# Reshaping an antibody against a bacterial RNA-binding protein

The target is an RNA-binding protein from a Gammaproteobacteria bacterium: MNILIDNFPPDVTEEEVRELLGDNENIEDILLTDGENSKDVSVTVRVNIERAGATGMAEYINGKFFKDRRLSAQVMSLLNE

The starting antibody Fv, numbered sequentially along each chain: VH: EVQLVESGGALVQPGRSLRLSCAASGFTFSSYTMHWVRQAPGKGLEWVSGILPKGVPLGYADSVKGRFTISRDNAKNSLYLQVNSLRAEDTALYYCVKEPPPNWGAPFPVKQPLYWGQGTLVTVSS VL: DIVMTQFPLSLPVTPGEPASISCRSSQSLLLISGNNRLDWYLQKPGQSPQLLIYLASNRSSGVPDRFSGSGSGTDFTLKISRVEAEDVGVYYCMQNVQRPTFGQGTRLEIK

All structures and binding effects here are inferred by computation rather than observed.

## Step 1: heavy-chain p.Leu52Met

Heavy-chain Leu52, in CDR-H2, rests against the target's Glu19, Leu20 and Phe66. The predicted effect of p.Leu52Met on binding is neutral, so the starting design remains the reference, the best design so far.

Methionine keeps the same partners, while heavy-chain Trp104 picks up target Ile3 and Ile27. This largely greasy patch seems to accept either medium-sized hydrophobic side chain.

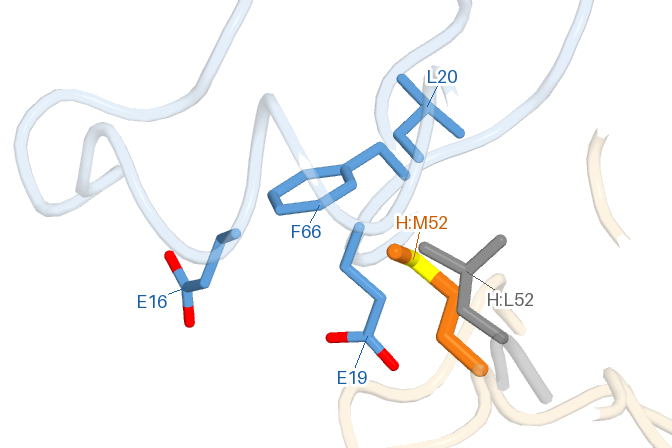
Heavy-chain p.Leu52Met, old side chain in gray and new in orange, with target Glu16, Glu19, Leu20 and Phe66 in blue. These views use one predicted model apiece and draw its polar contacts as dashes; some don't hold up in repeat predictions, and the text doesn't count them.

## Step 2: heavy-chain p.Trp104Tyr

In CDR-H3, Trp104 hydrogen-bonds to the backbone of target Leu21 and packs against Leu21, Asn24, Met57, Tyr60 and Ile61. After p.Trp104Tyr, the antibody is expected to hold the target about as tightly as the reference does, and tryptophan stays.

Tyrosine covers the same residues and bonds to the backbone of both Leu20 and Leu21. An aromatic ring with a hydrogen-bond donor is probably what matters.

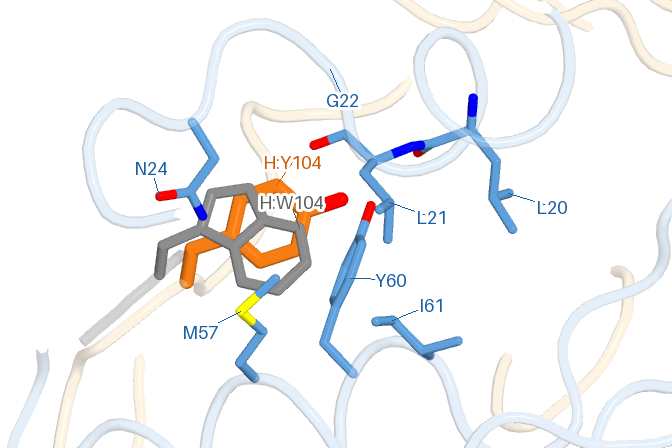
Heavy-chain p.Trp104Tyr among target Leu20, Leu21, Asn24, Met57, Tyr60 and Ile61.

## Step 3: heavy-chain p.Lys54Arg and p.Leu58Thr

Both positions lie in CDR-H2. Lys54 touches target Glu19 and makes a backbone hydrogen bond to it. Leu58 leans on target Phe65 and pairs its backbone with those of Lys67 and Asp68. Modelling the two replacements suggests poorer binding, and neither is kept.

The variant has no reliable placement on the target. Arginine preserves the charge, whereas threonine is shorter and more polar than leucine, but this step cannot separate their effects.

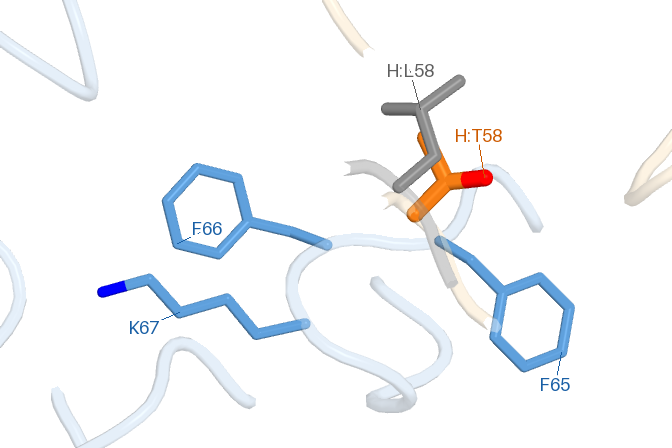
Heavy-chain p.Leu58Thr near target Phe65, Phe66 and Lys67.

## Step 4: heavy-chain p.Pro57Leu

Pro57 of CDR-H2 makes a backbone-to-backbone hydrogen bond with Lys67, in a target loop. The p.Pro57Leu variant is predicted to be a stronger binder and becomes the reference.

The bond persists, and heavy-chain Val56 now reaches target Glu19. Leucine itself gains no partner, so the benefit may come from removing proline's rigid ring and letting the loop settle.

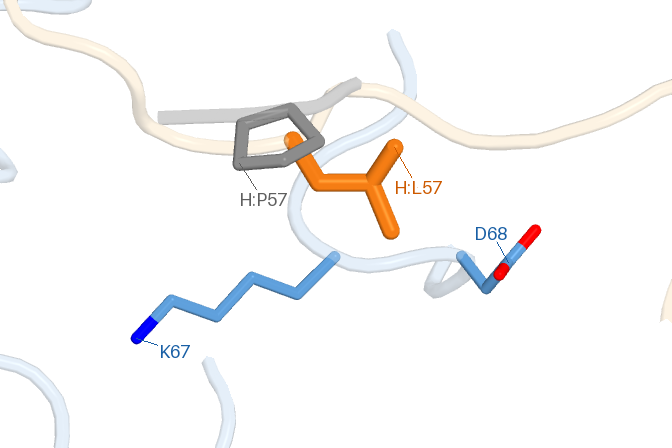
Heavy-chain p.Pro57Leu beside target Lys67 and Asp68.

## Step 5: heavy-chain p.Leu58Thr

In the new reference, Leu58 still pairs its backbone with target Lys67 and Asp68. The computed effect of p.Leu58Thr alone is strongly unfavorable, and leucine is retained.

No dependable binding arrangement emerges. Threonine branches right next to the main chain and offers less hydrophobic surface, which may unsettle the backbone pairing. It could also account for step 3, although the background differs.

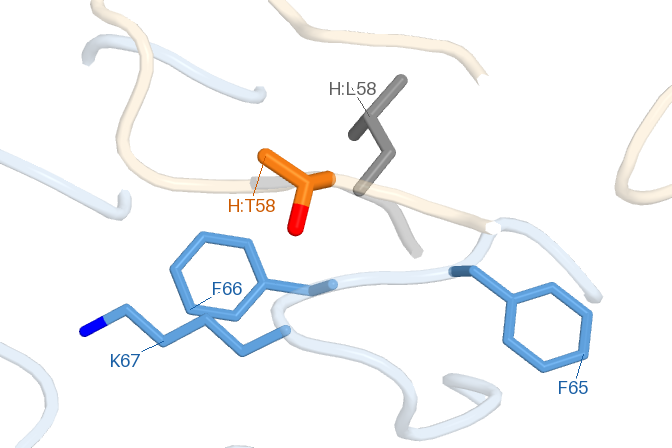
Heavy-chain p.Leu58Thr, with the variant overlaid on the earlier design's pose, near target Phe65, Phe66 and Lys67.

## Step 6: heavy-chain p.Gly59Asn

Gly59, next along CDR-H2, only grazes target Asp68. After p.Gly59Asn, the modelled grip is looser than the reference's, so glycine stays.

Asparagine does pack against target Phe65 and Asp68. However, the heavy chain loses the bonds from Gly55 to Glu19 and from Leu58 to Lys67, along with Val56's contact with Glu19. Making room for a side chain appears to displace the loop.

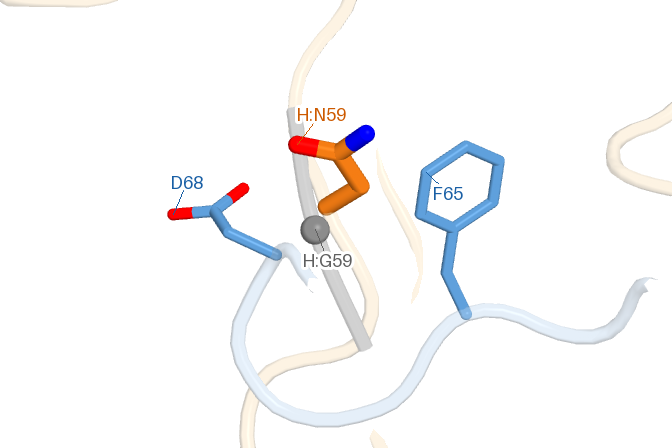
Heavy-chain p.Gly59Asn next to target Phe65 and Asp68.

## Step 7: heavy-chain p.Val56Leu

Val56 of CDR-H2 sits between Glu16 and Glu19 on a target helix and the target's Phe66 and Lys67. The calculation for p.Val56Leu points to poorer binding, and the reference stands.

Leucine keeps the other contacts but lets go of Lys67. Compact valine probably fits this gap better than its longer relative.

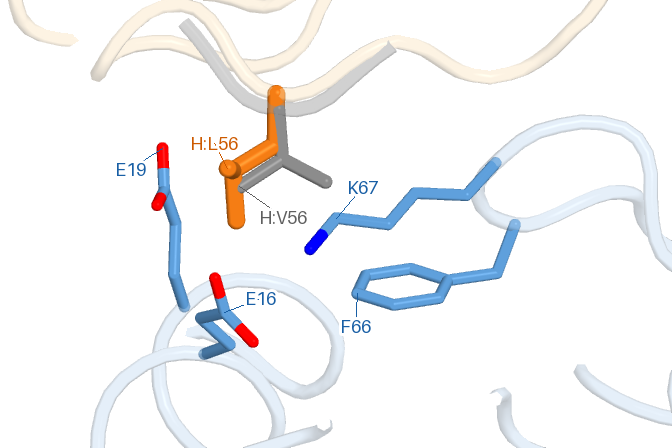
Heavy-chain p.Val56Leu among target Glu16, Glu19, Phe66 and Lys67.

## Step 8: heavy-chain p.Leu58Trp and p.Gly59Phe

These replacements put rings at Leu58, the backbone partner of target Lys67 and Asp68, and at Gly59, which skims Asp68. The variant is predicted to be a far weaker binder than the reference and is set aside.

Its position on the target is uncertain. Crowding where the two backbones meet is plausible, though either ring could be responsible.

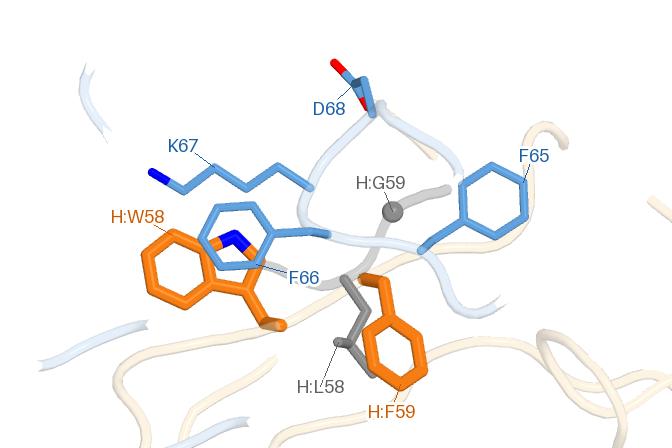
Heavy-chain p.Leu58Trp and p.Gly59Phe near target Phe65, Phe66, Lys67 and Asp68.

## Step 9: heavy-chain p.Phe108Gly

Phe108 in CDR-H3 has no consistent contact with the target. The predicted effect of p.Phe108Gly on binding is negligible, and the reference is unchanged.

Glycine finds no steady partner either. Elsewhere in the heavy chain, Lys54 gains a salt bridge to target Glu15 while Gly55 loses its bond to Glu19. The ring appears to contribute little to the interface.

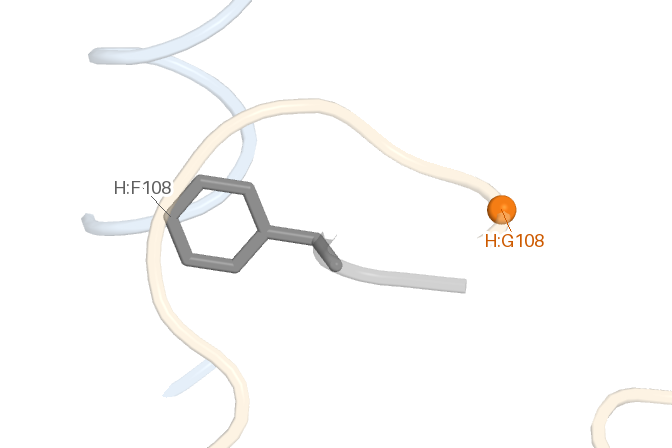
Heavy-chain p.Phe108Gly, with the old binder overlaid on the new pose and no target residue close enough to draw.

## Step 10: heavy-chain p.Leu57Tyr and light-chain p.Leu31Phe

Heavy-chain Leu57 meets target Lys67 through its backbone, and light-chain Leu31, in CDR-L1, lies against Glu59 on a target helix. With both replacements, the antibody is expected to hold on more tightly, and this variant becomes the reference.

Tyr57 keeps the backbone bond and also packs against Lys67, while Phe31 stays on Glu59. Heavy-chain Lys54 gains a salt bridge to target Glu15, but Gly55 and Val56 lose their links to Glu19. An aromatic face suits lysine's long hydrocarbon stem, yet the gain could come from either replacement or both.

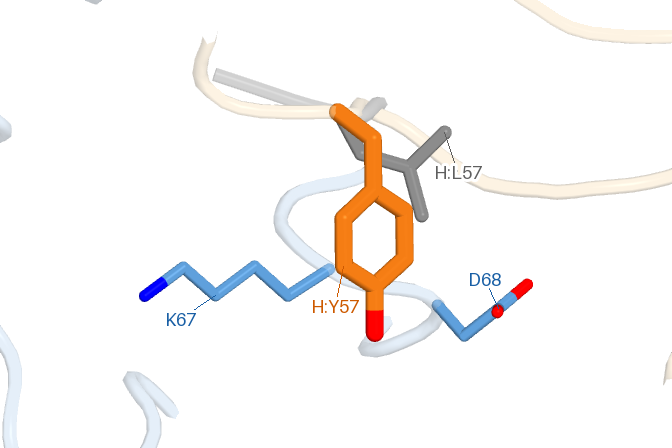
Heavy-chain p.Leu57Tyr beside target Lys67 and Asp68.

## Step 11: heavy-chain p.Leu58Phe

Here Leu58 rests on Phe65, in a target strand, and bonds to the backbones of Lys67 and Asp68. Modelling p.Leu58Phe suggests much poorer binding, so it is not carried forward.

Phenylalanine holds on to Phe65 and Asp68, but the Lys67 bond disappears. With threonine also disfavored, the site seems to need leucine's particular shape to keep the backbones aligned.

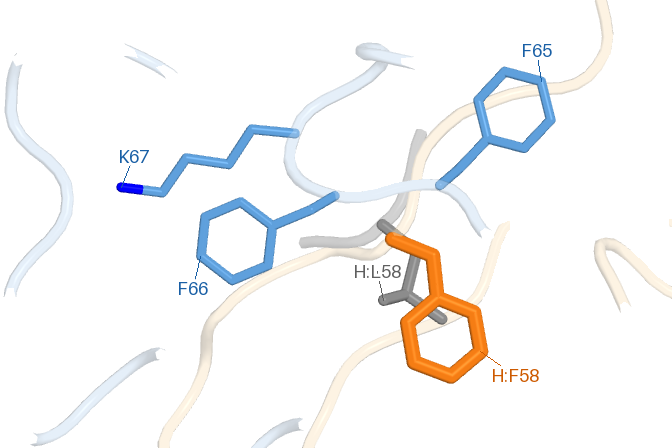
Heavy-chain p.Leu58Phe near target Phe65, Phe66 and Lys67.

## Step 12: heavy-chain p.Leu52Gly

Leu52 still bridges the target's Glu19, Leu20 and Phe66. The p.Leu52Gly variant is a much weaker binder than the reference in the prediction, and leucine remains.

The antibody has no well-defined placement. Methionine could cover this hydrophobic patch, but glycine presumably leaves a cavity and may also slacken the loop.

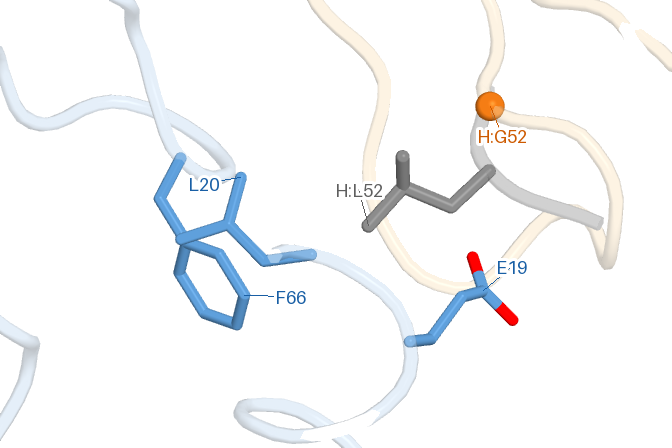
Heavy-chain p.Leu52Gly facing target Glu19, Leu20 and Phe66.

## Step 13: heavy-chain p.Leu52Asp and p.Val56Thr

Leu52 and Val56 both touch target Phe66, with Leu52 also on Glu19 and Leu20, and Val56 on Glu16 and Lys67. The computed effect of the paired replacements is severely unfavorable, and both are dropped.

No trustworthy complex results. Aspartate would bring a negative charge to a greasy patch beside Glu19, and threonine would trade a methyl for a hydroxyl. Their separate costs are unknown.

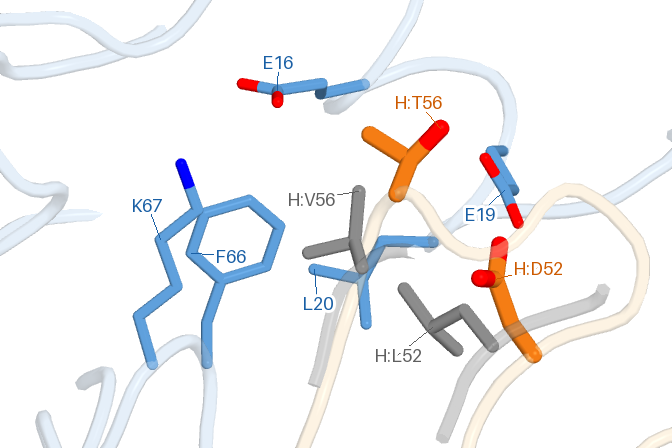
Heavy-chain p.Leu52Asp and p.Val56Thr, with the variant overlaid on the earlier design's pose, near target Glu16, Glu19, Leu20, Phe66 and Lys67.

## Step 14: heavy-chain p.Leu58Tyr and light-chain p.Asn96Asp

Heavy-chain Leu58 engages target Phe65, Lys67 and Asp68, while light-chain Asn96, in CDR-L3, makes a backbone hydrogen bond to target Lys64. After these replacements, the predicted hold is far looser, and the reference stays.

The docking is too uncertain to read contacts from. Aspartate might attract Lys64, but its own effect is hidden. Given step 11, the ring at position 58 could be enough to explain the loss.

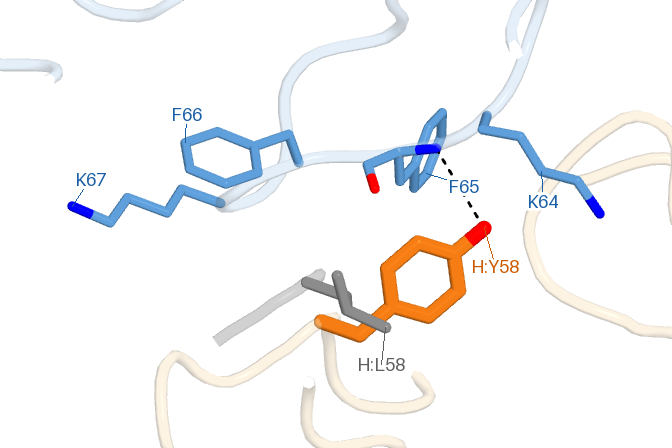
Heavy-chain p.Leu58Tyr near target Lys64, Phe65, Phe66 and Lys67.

## Step 15: heavy-chain p.Pro53Gln

Pro53 of CDR-H2 lies against target Glu19. Modelling p.Pro53Gln suggests better binding, making this variant the reference.

Glutamine keeps that contact and adds a hydrogen bond to Glu19's backbone. Heavy-chain Gly55 and Val56 regain their links to Glu19, while Lys54 gives up its salt bridge to Glu15. A donor that proline lacks, perhaps with extra flexibility, seems to seat the loop against the helix.

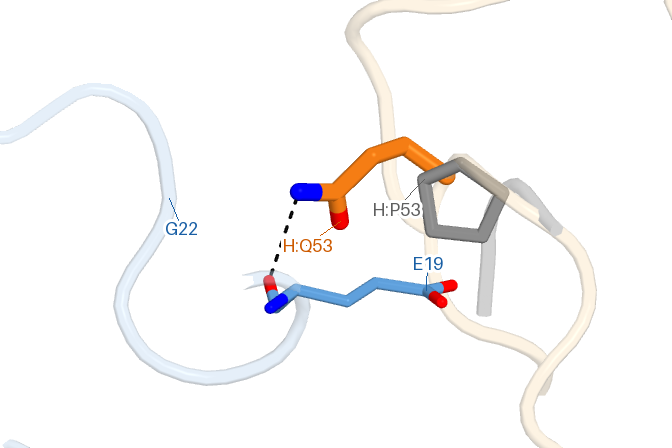
Heavy-chain p.Pro53Gln beside target Glu19 and Gly22.

## Step 16: heavy-chain p.Gly59Arg

Gly59 still just brushes target Asp68. The p.Gly59Arg variant is computed to be a far weaker binder than the reference, and glycine is kept.

No convincing binding geometry is found. Arginine could in principle pair with Asp68, but, as with asparagine, lack of room is the likely problem.

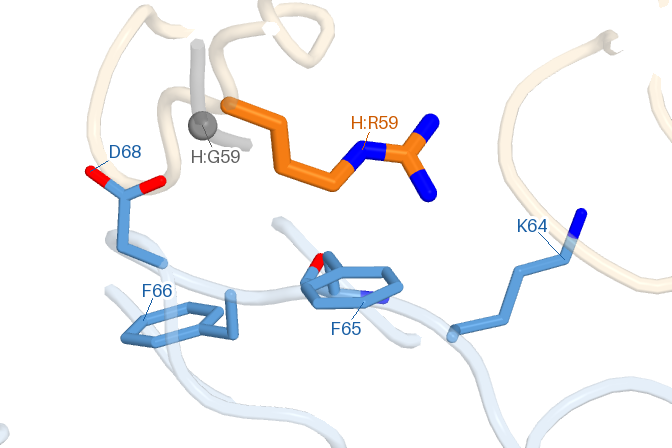
Heavy-chain p.Gly59Arg, with the variant overlaid on the earlier design's pose, near target Lys64, Phe65, Phe66 and Asp68.

## The final design

The best design comes from step 15 and carries heavy-chain p.Pro53Gln and p.Pro57Tyr (by way of leucine), plus light-chain p.Leu31Phe. It is predicted to bind far better than the starting antibody, with a confidently modelled interface.

Its sequence: VH: EVQLVESGGALVQPGRSLRLSCAASGFTFSSYTMHWVRQAPGKGLEWVSGILQKGVYLGYADSVKGRFTISRDNAKNSLYLQVNSLRAEDTALYYCVKEPPPNWGAPFPVKQPLYWGQGTLVTVSS VL: DIVMTQFPLSLPVTPGEPASISCRSSQSLLFISGNNRLDWYLQKPGQSPQLLIYLASNRSSGVPDRFSGSGSGTDFTLKISRVEAEDVGVYYCMQNVQRPTFGQGTRLEIK

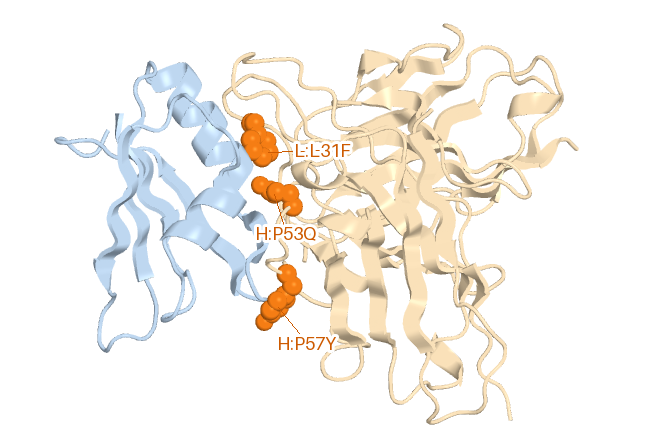
The final complex, with the target in pale blue, the antibody in pale orange and side chains that differ from the start as orange spheres.

## What this target wants

The predictions favor a heavy-chain CDR-H2 that bonds to target Glu19 at one end and pairs with the backbone of Lys67 and Asp68 at the other. Position 52 needs a hydrophobic side chain, leucine or methionine, over Leu20 and Phe66. Glutamine suits 53, compact valine 56, leucine 58 and glycine 59. At 57, leucine is preferred to proline, and tyrosine is favored in combination with light-chain Phe31.

Around that core, heavy-chain 104 accepts tryptophan or tyrosine against target Met57 and Tyr60, and heavy-chain Lys65 forms a salt bridge with Asp68. Light-chain Phe31 and Ile32 cover target Glu59, while light-chain Asn96, Gln98 and Arg99 follow the strand from Gly63 to Phe65, though none was tested alone.

In the heavy chain, the predictions argue against emptying position 52 or making it acidic alongside a polar 56, lengthening 56, putting threonine or a ring at 58, and adding a side chain at 59. Extra contacts appear to be a poor trade when they disturb the backbone pairing.